# Fitting an antibody Fv to an acyl carrier protein

The target, an acyl carrier protein from Pedobacter: MPELNNTEIIELLRAKIADHVKIEIDQVDPARNLDEIGLSSLQAVIISGELEDVLEVEIDPMIMFENKTINEVAEKIMQLTNG

The starting Fv, with heavy and light variable domains: VH: QVQLQESGPGLVAPSQSLSITCTVSGFSLTFDTDNWVRQPPGKGLEWLGMISYGGSTYYNSALKSRLSISKDNSKSQVFLKMNSLHTDDTARYYCARVISSTKLYWGQGTTVTVSS VL: DIVLTQSPASLSASVGETVTITCRASGNIGHNLAWYQQKQGKSPQLLVYYADILGDGVPSRFSGSGSGTQYSLKINSLQPDDFGSYYCQHGRYTKTFGGGTKLEIK

Backbone model:
Amino acid sequence: MPELNNTEIIELLRAKIADHVKIEIDQVDPARNLDEIGLSSLQAVIISGELEDVLEVEIDPMIMFENKTINEVAEKIMQLTNG
Amino acid sequence: QVQLQESGPGLVAPSQSLSITCTVSGFSLTFDTDNWVRQPPGKGLEWLGMISYGGSTYYNSALKSRLSISKDNSKSQVFLKMNSLHTDDTARYYCARVISSTKLYWGQGTTVTVSS
Amino acid sequence: DIVLTQSPASLSASVGETVTITCRASGNIGHNLAWYQQKQGKSPQLLVYYADILGDGVPSRFSGSGSGTQYSLKINSLQPDDFGSYYCQHGRYTKTFGGGTKLEIK
């Protein structure tokens, strides 16, 4: 089971979001509001499943809806994987 | 662009072991999983197993006792080993890298024949 | 373990026809179903993921549908290039394929 630090979890989220939204990863600002990046509800659900595949833990899709930024989502994910 | 190429022995005798190497080339920083799939002549696809980004392995339950998957990230290689071969293990063997639900790459496959 | 049952096992159709291939799961798989096309002598290629989302570059004449245990791949206006085999696939950590459907154009 992988242990990712906070920076690695942020990079994982940036990569998944960039892929689904079809933008370059350097355009995915982890401090920016997820609503403003253009991520849809369906994409959030799909990404949560992809995160589970990489992190090998259960991820509630609501984590993507209940947090405003990638930084906040990463903090919650870090609690699940490193706690 | 990511490319995968399988390299295997071609012909192997029954009861021996099969080793196949998947070499991954092309650019990208990715959080991926690597899968092995085989296809006997004229038949369908059969998933064999997967190695996760973190190195955990998962196997087809029917074949689990004979399979071993590993990788060497420094060489961009993924390895499949299968022990105790039968003639029924004759197939084309593929590696596949899953980047995301939207992106996955397959190798060309390599044919392995198990015969005396 | 989830078992995927595809039907029909083989199918012949003419250019311009519409065909539907089905995949039935032994339990609820929650849209976690992909469809692959494999042309003769080639590696499989993704057509549909998450039951109904087209892969990149896949023509819109392909469509996926379904939920729960019942899923379908529909191909409108068959082209000569569409012949080959089609597989459904489910799974996250451990994966499984359906038995395949061979589509012959004629």

The site is largely helical and rich in acids, including D19, E50, D53 and E56, with hydrophobic patches around L12 and V54 and around L42 and I46. Numbering runs sequentially along each chain. Binder residues are marked heavy or light, and unmarked ones are the target's.

Every structure and effect here is computed, not measured. Each variant is made from the best design so far, the incumbent, and compared with it.

## The acidic face and its flanks

Problem: Is heavy Y53→F/heavy I99→E/light R92→K likely to strengthen binding?

Solution: No, it is predicted to weaken it. In the incumbent, heavy Y53 rests on V54, the heavy I99 backbone hydrogen-bonds to K16, and light R92 forms salt bridges with E52 and D53. The variant cannot be placed reliably, so the cause stays open.

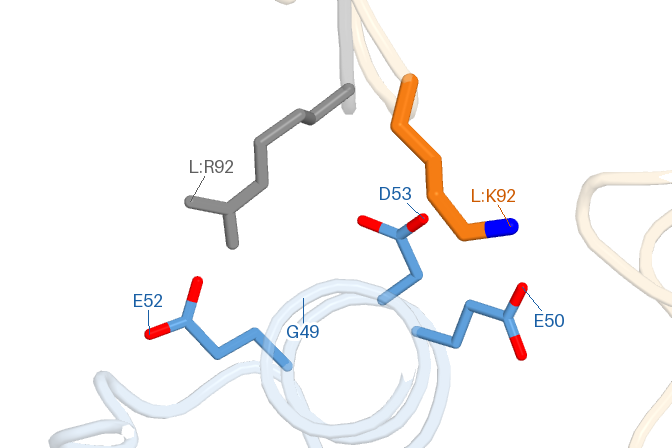
Light R92→K laid onto the earlier pose near E52 and D53, with the old side chain gray, the new one orange and target residues blue. In every panel, a dashed line is a polar contact in that particular model; the text goes by what most predictions agree on, which may be fewer bonds.

Problem: Should heavy T102→S/heavy L104→Q/light Y93→R bind worse than the incumbent?

Solution: No, predicted binding is about the same, and the incumbent stays. Heavy S102 lacks threonine's hydrogen bond to D19. Light R93 lacks tyrosine's bond to the E52 backbone but lies against D53 and E56. Heavy 104 makes no lasting contact either way.

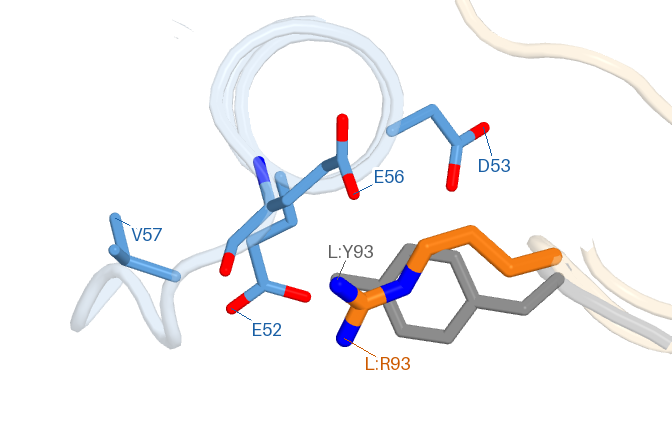
Light Y93→R with E52, D53 and E56.

Problem: Would heavy S52→T/heavy S101→M/light Y50→I be preferred over the incumbent?

Solution: No, the incumbent is expected to bind better. Its two serines hydrogen-bond to E56 and E50 respectively, while light Y50 covers L42 and I46. Methionine has no hydroxyl for E50, which may matter, but the variant's pose is uncertain.

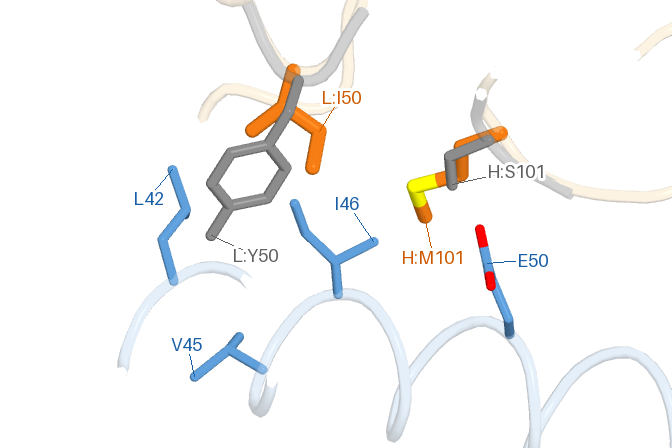
Heavy S101→M/light Y50→I with L42, I46 and E50.

Problem: True or false: heavy Y58→F/heavy S101→N/light I53→Y would outperform the incumbent.

Solution: False, it is predicted to underperform badly. Phenylalanine lacks the hydroxyl that heavy Y58 offers E56, and the other mutations alter the partners of E50 and L42. No dependable pose emerges to apportion blame.

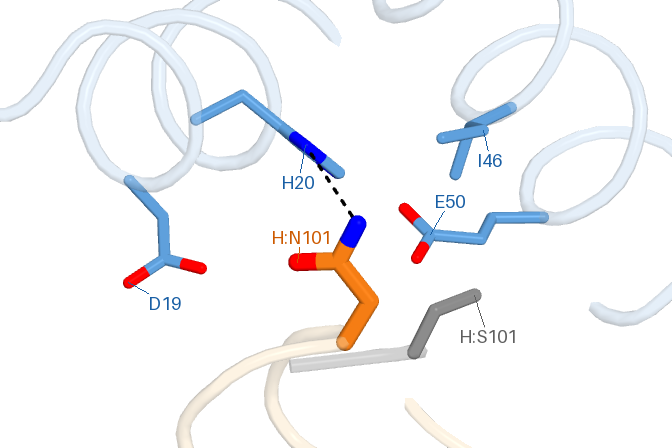
Heavy S101→N with D19, H20, I46 and E50.

Problem: Heavy F31→Y/heavy S56→L/heavy S101→T and the incumbent bind about equally. True or false?

Solution: False, predicted binding is far worse. Heavy F31 sits against E11, L12 and V54, where a hydroxyl may be unwelcome. Leucine cannot copy heavy S56's hydrogen bond to E56, and threonine adds bulk beside E50. Without a trustworthy pose, these remain guesses.

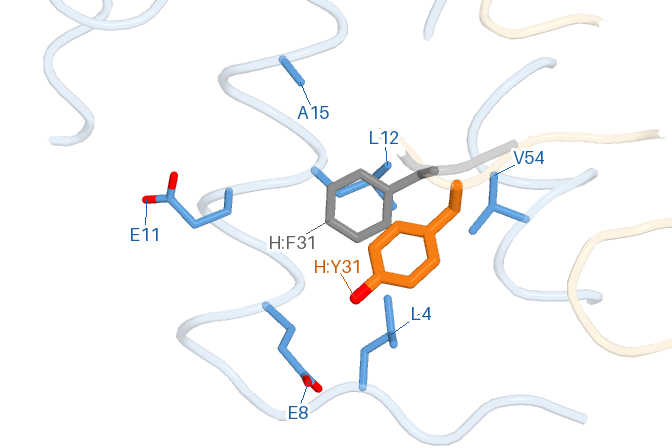
Heavy F31→Y with E11, L12 and V54.

Problem: Is heavy Y53→L/heavy I99→Y/heavy K103→N an upgrade or a downgrade?

Solution: A predicted downgrade. Neutral asparagine cannot keep heavy K103's salt bridge with D19, a plausible cost. However, the partners of V54 and K16 change too, and the new contacts are unresolved.

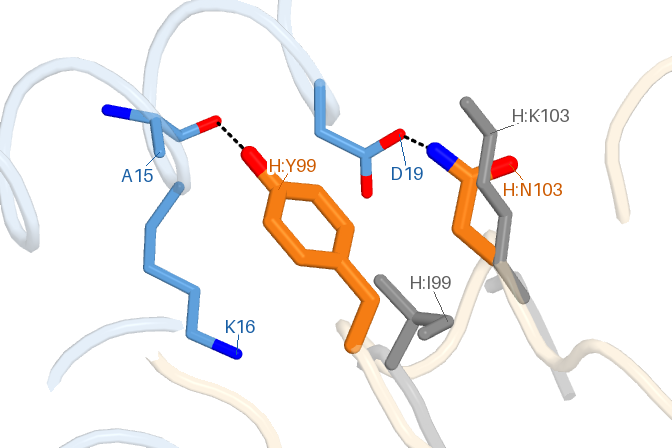
Heavy I99→Y/heavy K103→N with A15, K16 and D19.

## The patch beside the target's N-terminus

Problem: Is heavy G54→L likely to strengthen binding?

Solution: Yes, it is predicted to, and this variant becomes the incumbent. Glycine only grazes P2 and E56, whereas leucine settles against P2, L4 and L55. This lone mutation probably helps by burying hydrophobic surface that glycine cannot reach.

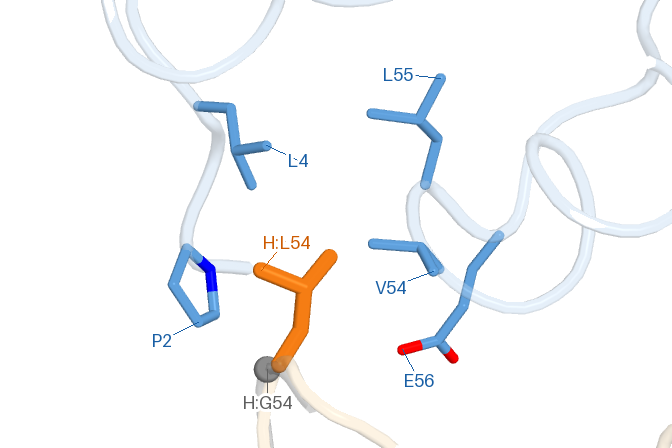
Heavy G54→L with P2, L4 and L55.

Problem: Should heavy F31→W/heavy L54→Y/light I53→L bind worse than the incumbent?

Solution: Yes, far worse in the prediction. Heavy F31 and heavy L54 both touch L4, so enlarging both may crowd that patch. Light I53's fit on L42 could also suffer, though no reliable pose confirms either idea.

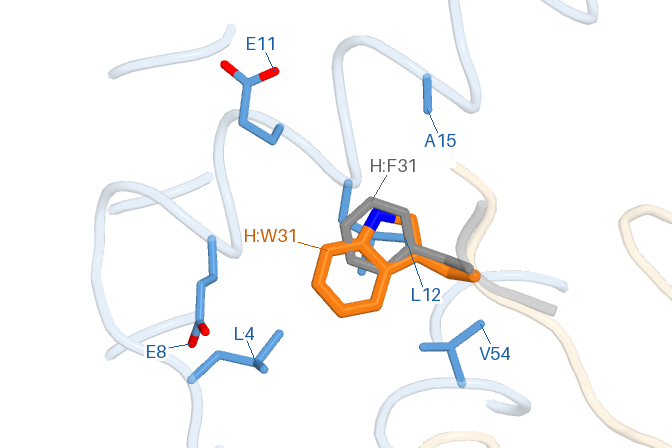
Heavy F31→W with L4, L12, A15 and V54.

Problem: Would heavy F31→W/heavy L54→F/light D56→S be preferred over the incumbent?

Solution: No, the incumbent is expected to bind far better. Larger aromatics again face the L4 patch, and serine cannot preserve light D56's salt bridge with K22. The variant's placement is uncertain, so crowding remains an inference.

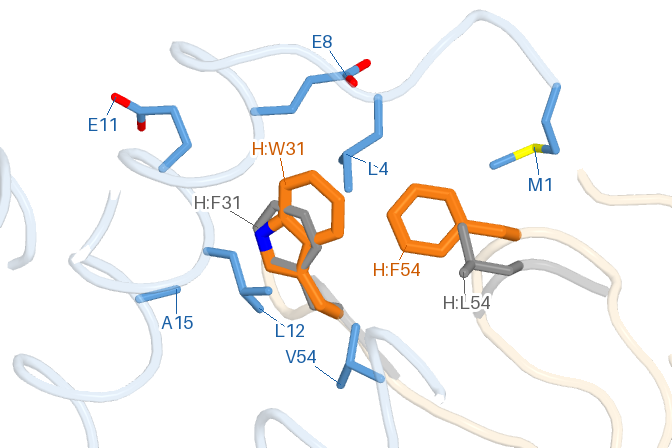
Heavy F31→W/heavy L54→F with M1, L4, L12 and V54.

## Around D53, V54 and E56

Problem: True or false: heavy T102→S/light Y93→R/light T94→I would outperform the incumbent.

Solution: True, as modelled, and all three mutations carry forward. The contacts do not explain it: hydrogen bonds to D19 and the E52 backbone disappear, and light 94 holds no steady contact before or after. The first two mutations appeared in the earlier tie, but in different company and without heavy L54, so light I94 cannot take sole credit.

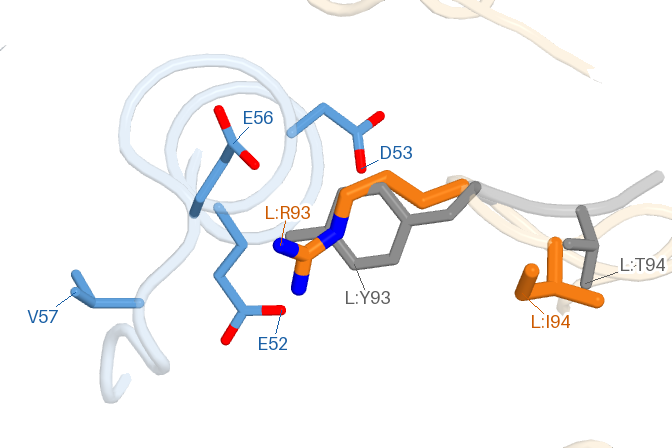
Light Y93→R/light T94→I with E52, D53 and E56.

Problem: Heavy Y58→N and the incumbent bind about equally. True or false?

Solution: False, the variant is predicted to bind worse. Tyrosine hydrogen-bonds to E56, and asparagine, though also polar, seems too short to reach it. New bonds from heavy S102 to D19 and from light R93 to the D53 backbone do not make up the loss.

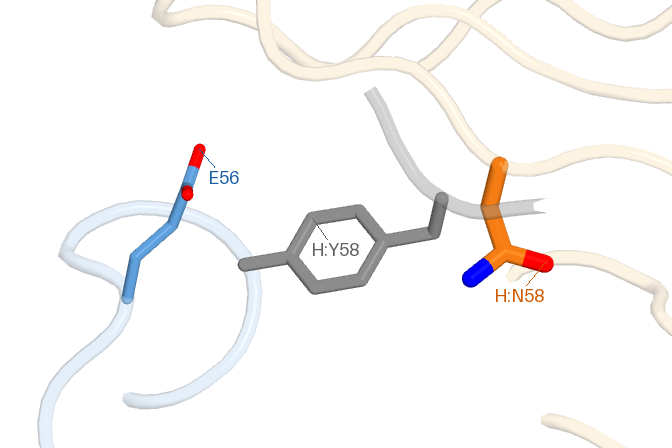
Heavy Y58→N with E56.

Problem: Is heavy F31→S/heavy Y53→E/light Y50→S an upgrade or a downgrade?

Solution: A large predicted downgrade. Between them, the three rings cover L4, L12, V54, L42 and I46. Small polar or charged replacements presumably suit these greasy surfaces poorly, although no convincing pose shows it.

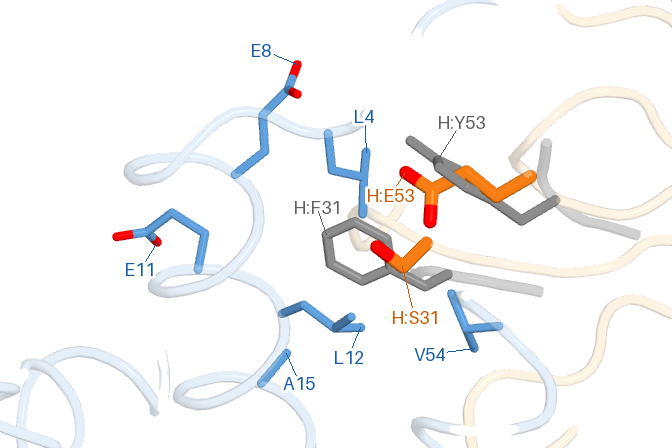
Heavy F31→S/heavy Y53→E with L4, L12 and V54.

## From E11 to D19, and across to E50

Problem: Is heavy T30→K/heavy I99→Y/light G55→A likely to strengthen binding?

Solution: Yes, the prediction favors it, and it becomes the incumbent. Heavy K30 forms a salt bridge with E11, where threonine has no steady partner. Heavy Y99 keeps the backbone bond to K16, adds a bond to the A15 backbone and leans on D19. Light 55 stays without stable contacts. Either new set of interactions may help, and heavy I99→Y's earlier appearance in a losing variant shows why a group's result cannot judge each member.

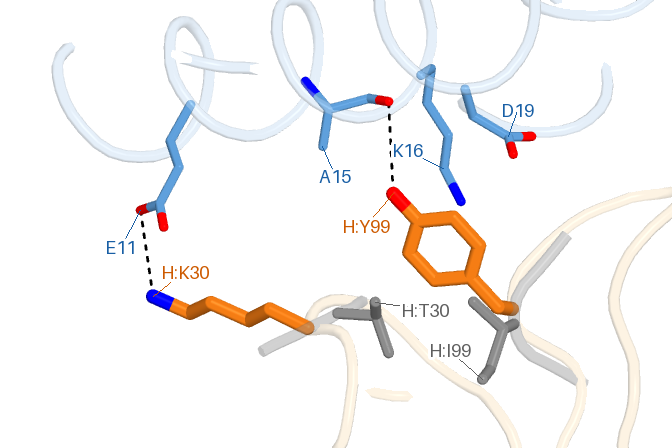
Heavy T30→K/heavy I99→Y with E11, A15, K16 and D19.

Problem: Should heavy T33→S/heavy Y99→W/heavy L104→Q bind worse than the incumbent?

Solution: No, it is expected to bind better, and all three mutations are kept. Heavy W99 gives up the A15 hydrogen bond but spreads over A15, K16 and D19, retaining its backbone bond. Heavy 33 and heavy 104 have no steady contacts, so the broader ring is a plausible but unproven cause. Elsewhere, light Y50 reaches V45 and light R93 pairs with D53, while heavy S100 loses its bond to D19 and light R92 its contact with E50.

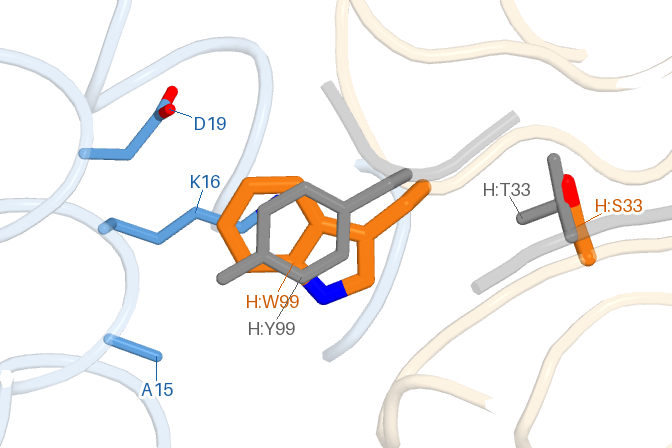
Heavy T33→S/heavy Y99→W with A15, K16 and D19.

Problem: Would heavy S100→D/heavy S101→D/light D56→N be preferred over the incumbent?

Solution: No, the incumbent's predicted binding is far better. Heavy D100 lies close to D19 and E50, and heavy D101 trades serine's hydrogen bonds to E50 for a negative charge beside E50 and D53. Repulsion is the likely problem, perhaps compounded by losing light D56's salt bridge with K22.

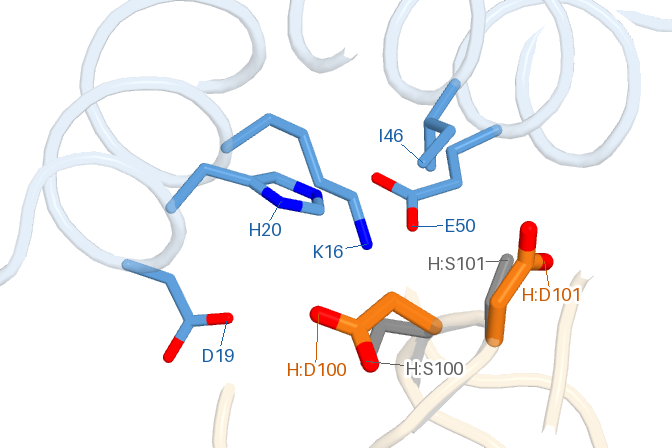
Heavy S100→D/heavy S101→D with K16, D19 and E50.

## Around L4 and E11

Problem: True or false: heavy K30→R/heavy L54→G/heavy W99→R would outperform the incumbent.

Solution: False, it is predicted to fall far short. Heavy R30 still pairs with E11, but glycine abandons E3, L4 and L55, and heavy R99 keeps only the backbone bond to K16. The lost packing probably outweighs a new salt bridge from light R92 to E52.

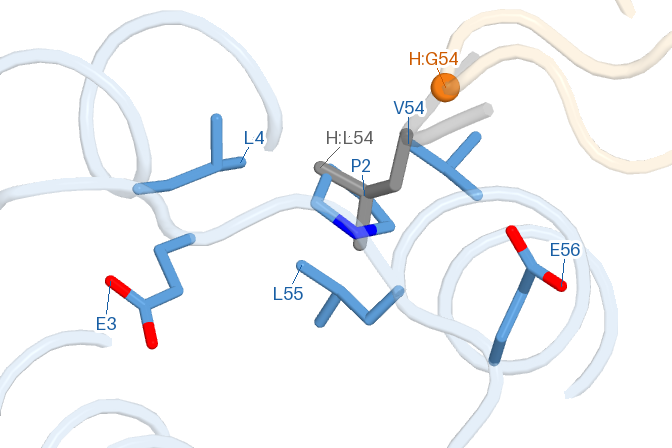
Heavy L54→G with P2, E3, L4 and L55.

Problem: Heavy K30→R/heavy F31→M/heavy L54→G and the incumbent bind about equally. True or false?

Solution: False, computed binding is far worse. Here heavy R30 loses E11, as does heavy M31, which still touches L4, L12 and V54. Glycine again vacates leucine's patch, and neighboring heavy Y53 exchanges L4 and V54 for P2. Thinner hydrophobic coverage plausibly contributes.

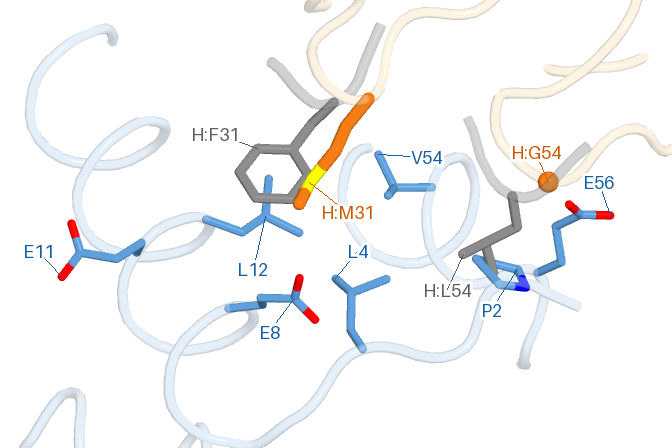
Heavy F31→M/heavy L54→G with P2, L4, E11, L12 and V54.

## The whole interface

The best design carries heavy T30→K/T33→S/G54→L/I99→W/T102→S/L104→Q and light G55→A/Y93→R/T94→I. Its interface is modelled with confidence, and it is predicted to bind far better than the start.

Its sequence: VH: QVQLQESGPGLVAPSQSLSITCTVSGFSLKFDSDNWVRQPPGKGLEWLGMISYLGSTYYNSALKSRLSISKDNSKSQVFLKMNSLHTDDTARYYCARVWSSSKQYWGQGTTVTVSS VL: DIVLTQSPASLSASVGETVTITCRASGNIGHNLAWYQQKQGKSPQLLVYYADILADGVPSRFSGSGSGTQYSLKINSLQPDDFGSYYCQHGRRIKTFGGGTKLEIK

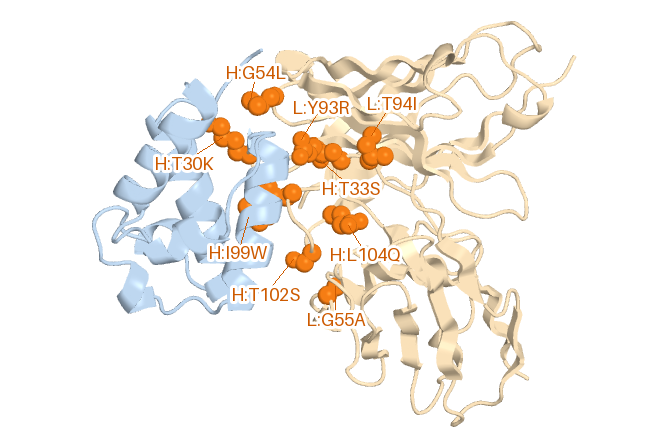
The final complex, with the target pale blue, the binder pale orange and side chains that differ from the start as orange spheres.

The predictions favor hydrophobic coverage alongside partners for the target's acids. Single mutations give the clearest evidence: leucine at heavy 54 against L4 and L55, and tyrosine at heavy 58 to reach E56. Grouped mutations suggest phenylalanine at heavy 31, a broad aromatic at heavy 99, tyrosines at heavy 53 and light 50, and isoleucine at light 53.

The favored polar arrangement puts serines at heavy 52 and heavy 56 beside E56, and at heavy 101 beside E50. Heavy K30 meets E11, heavy K103 meets D19, light R92 and light R93 meet D53, and light D56 answers K22.

The predictions disfavor variants that put acids at heavy 100 and heavy 101, strip the large contact side chains, or enlarge heavy 31 and heavy 54 together.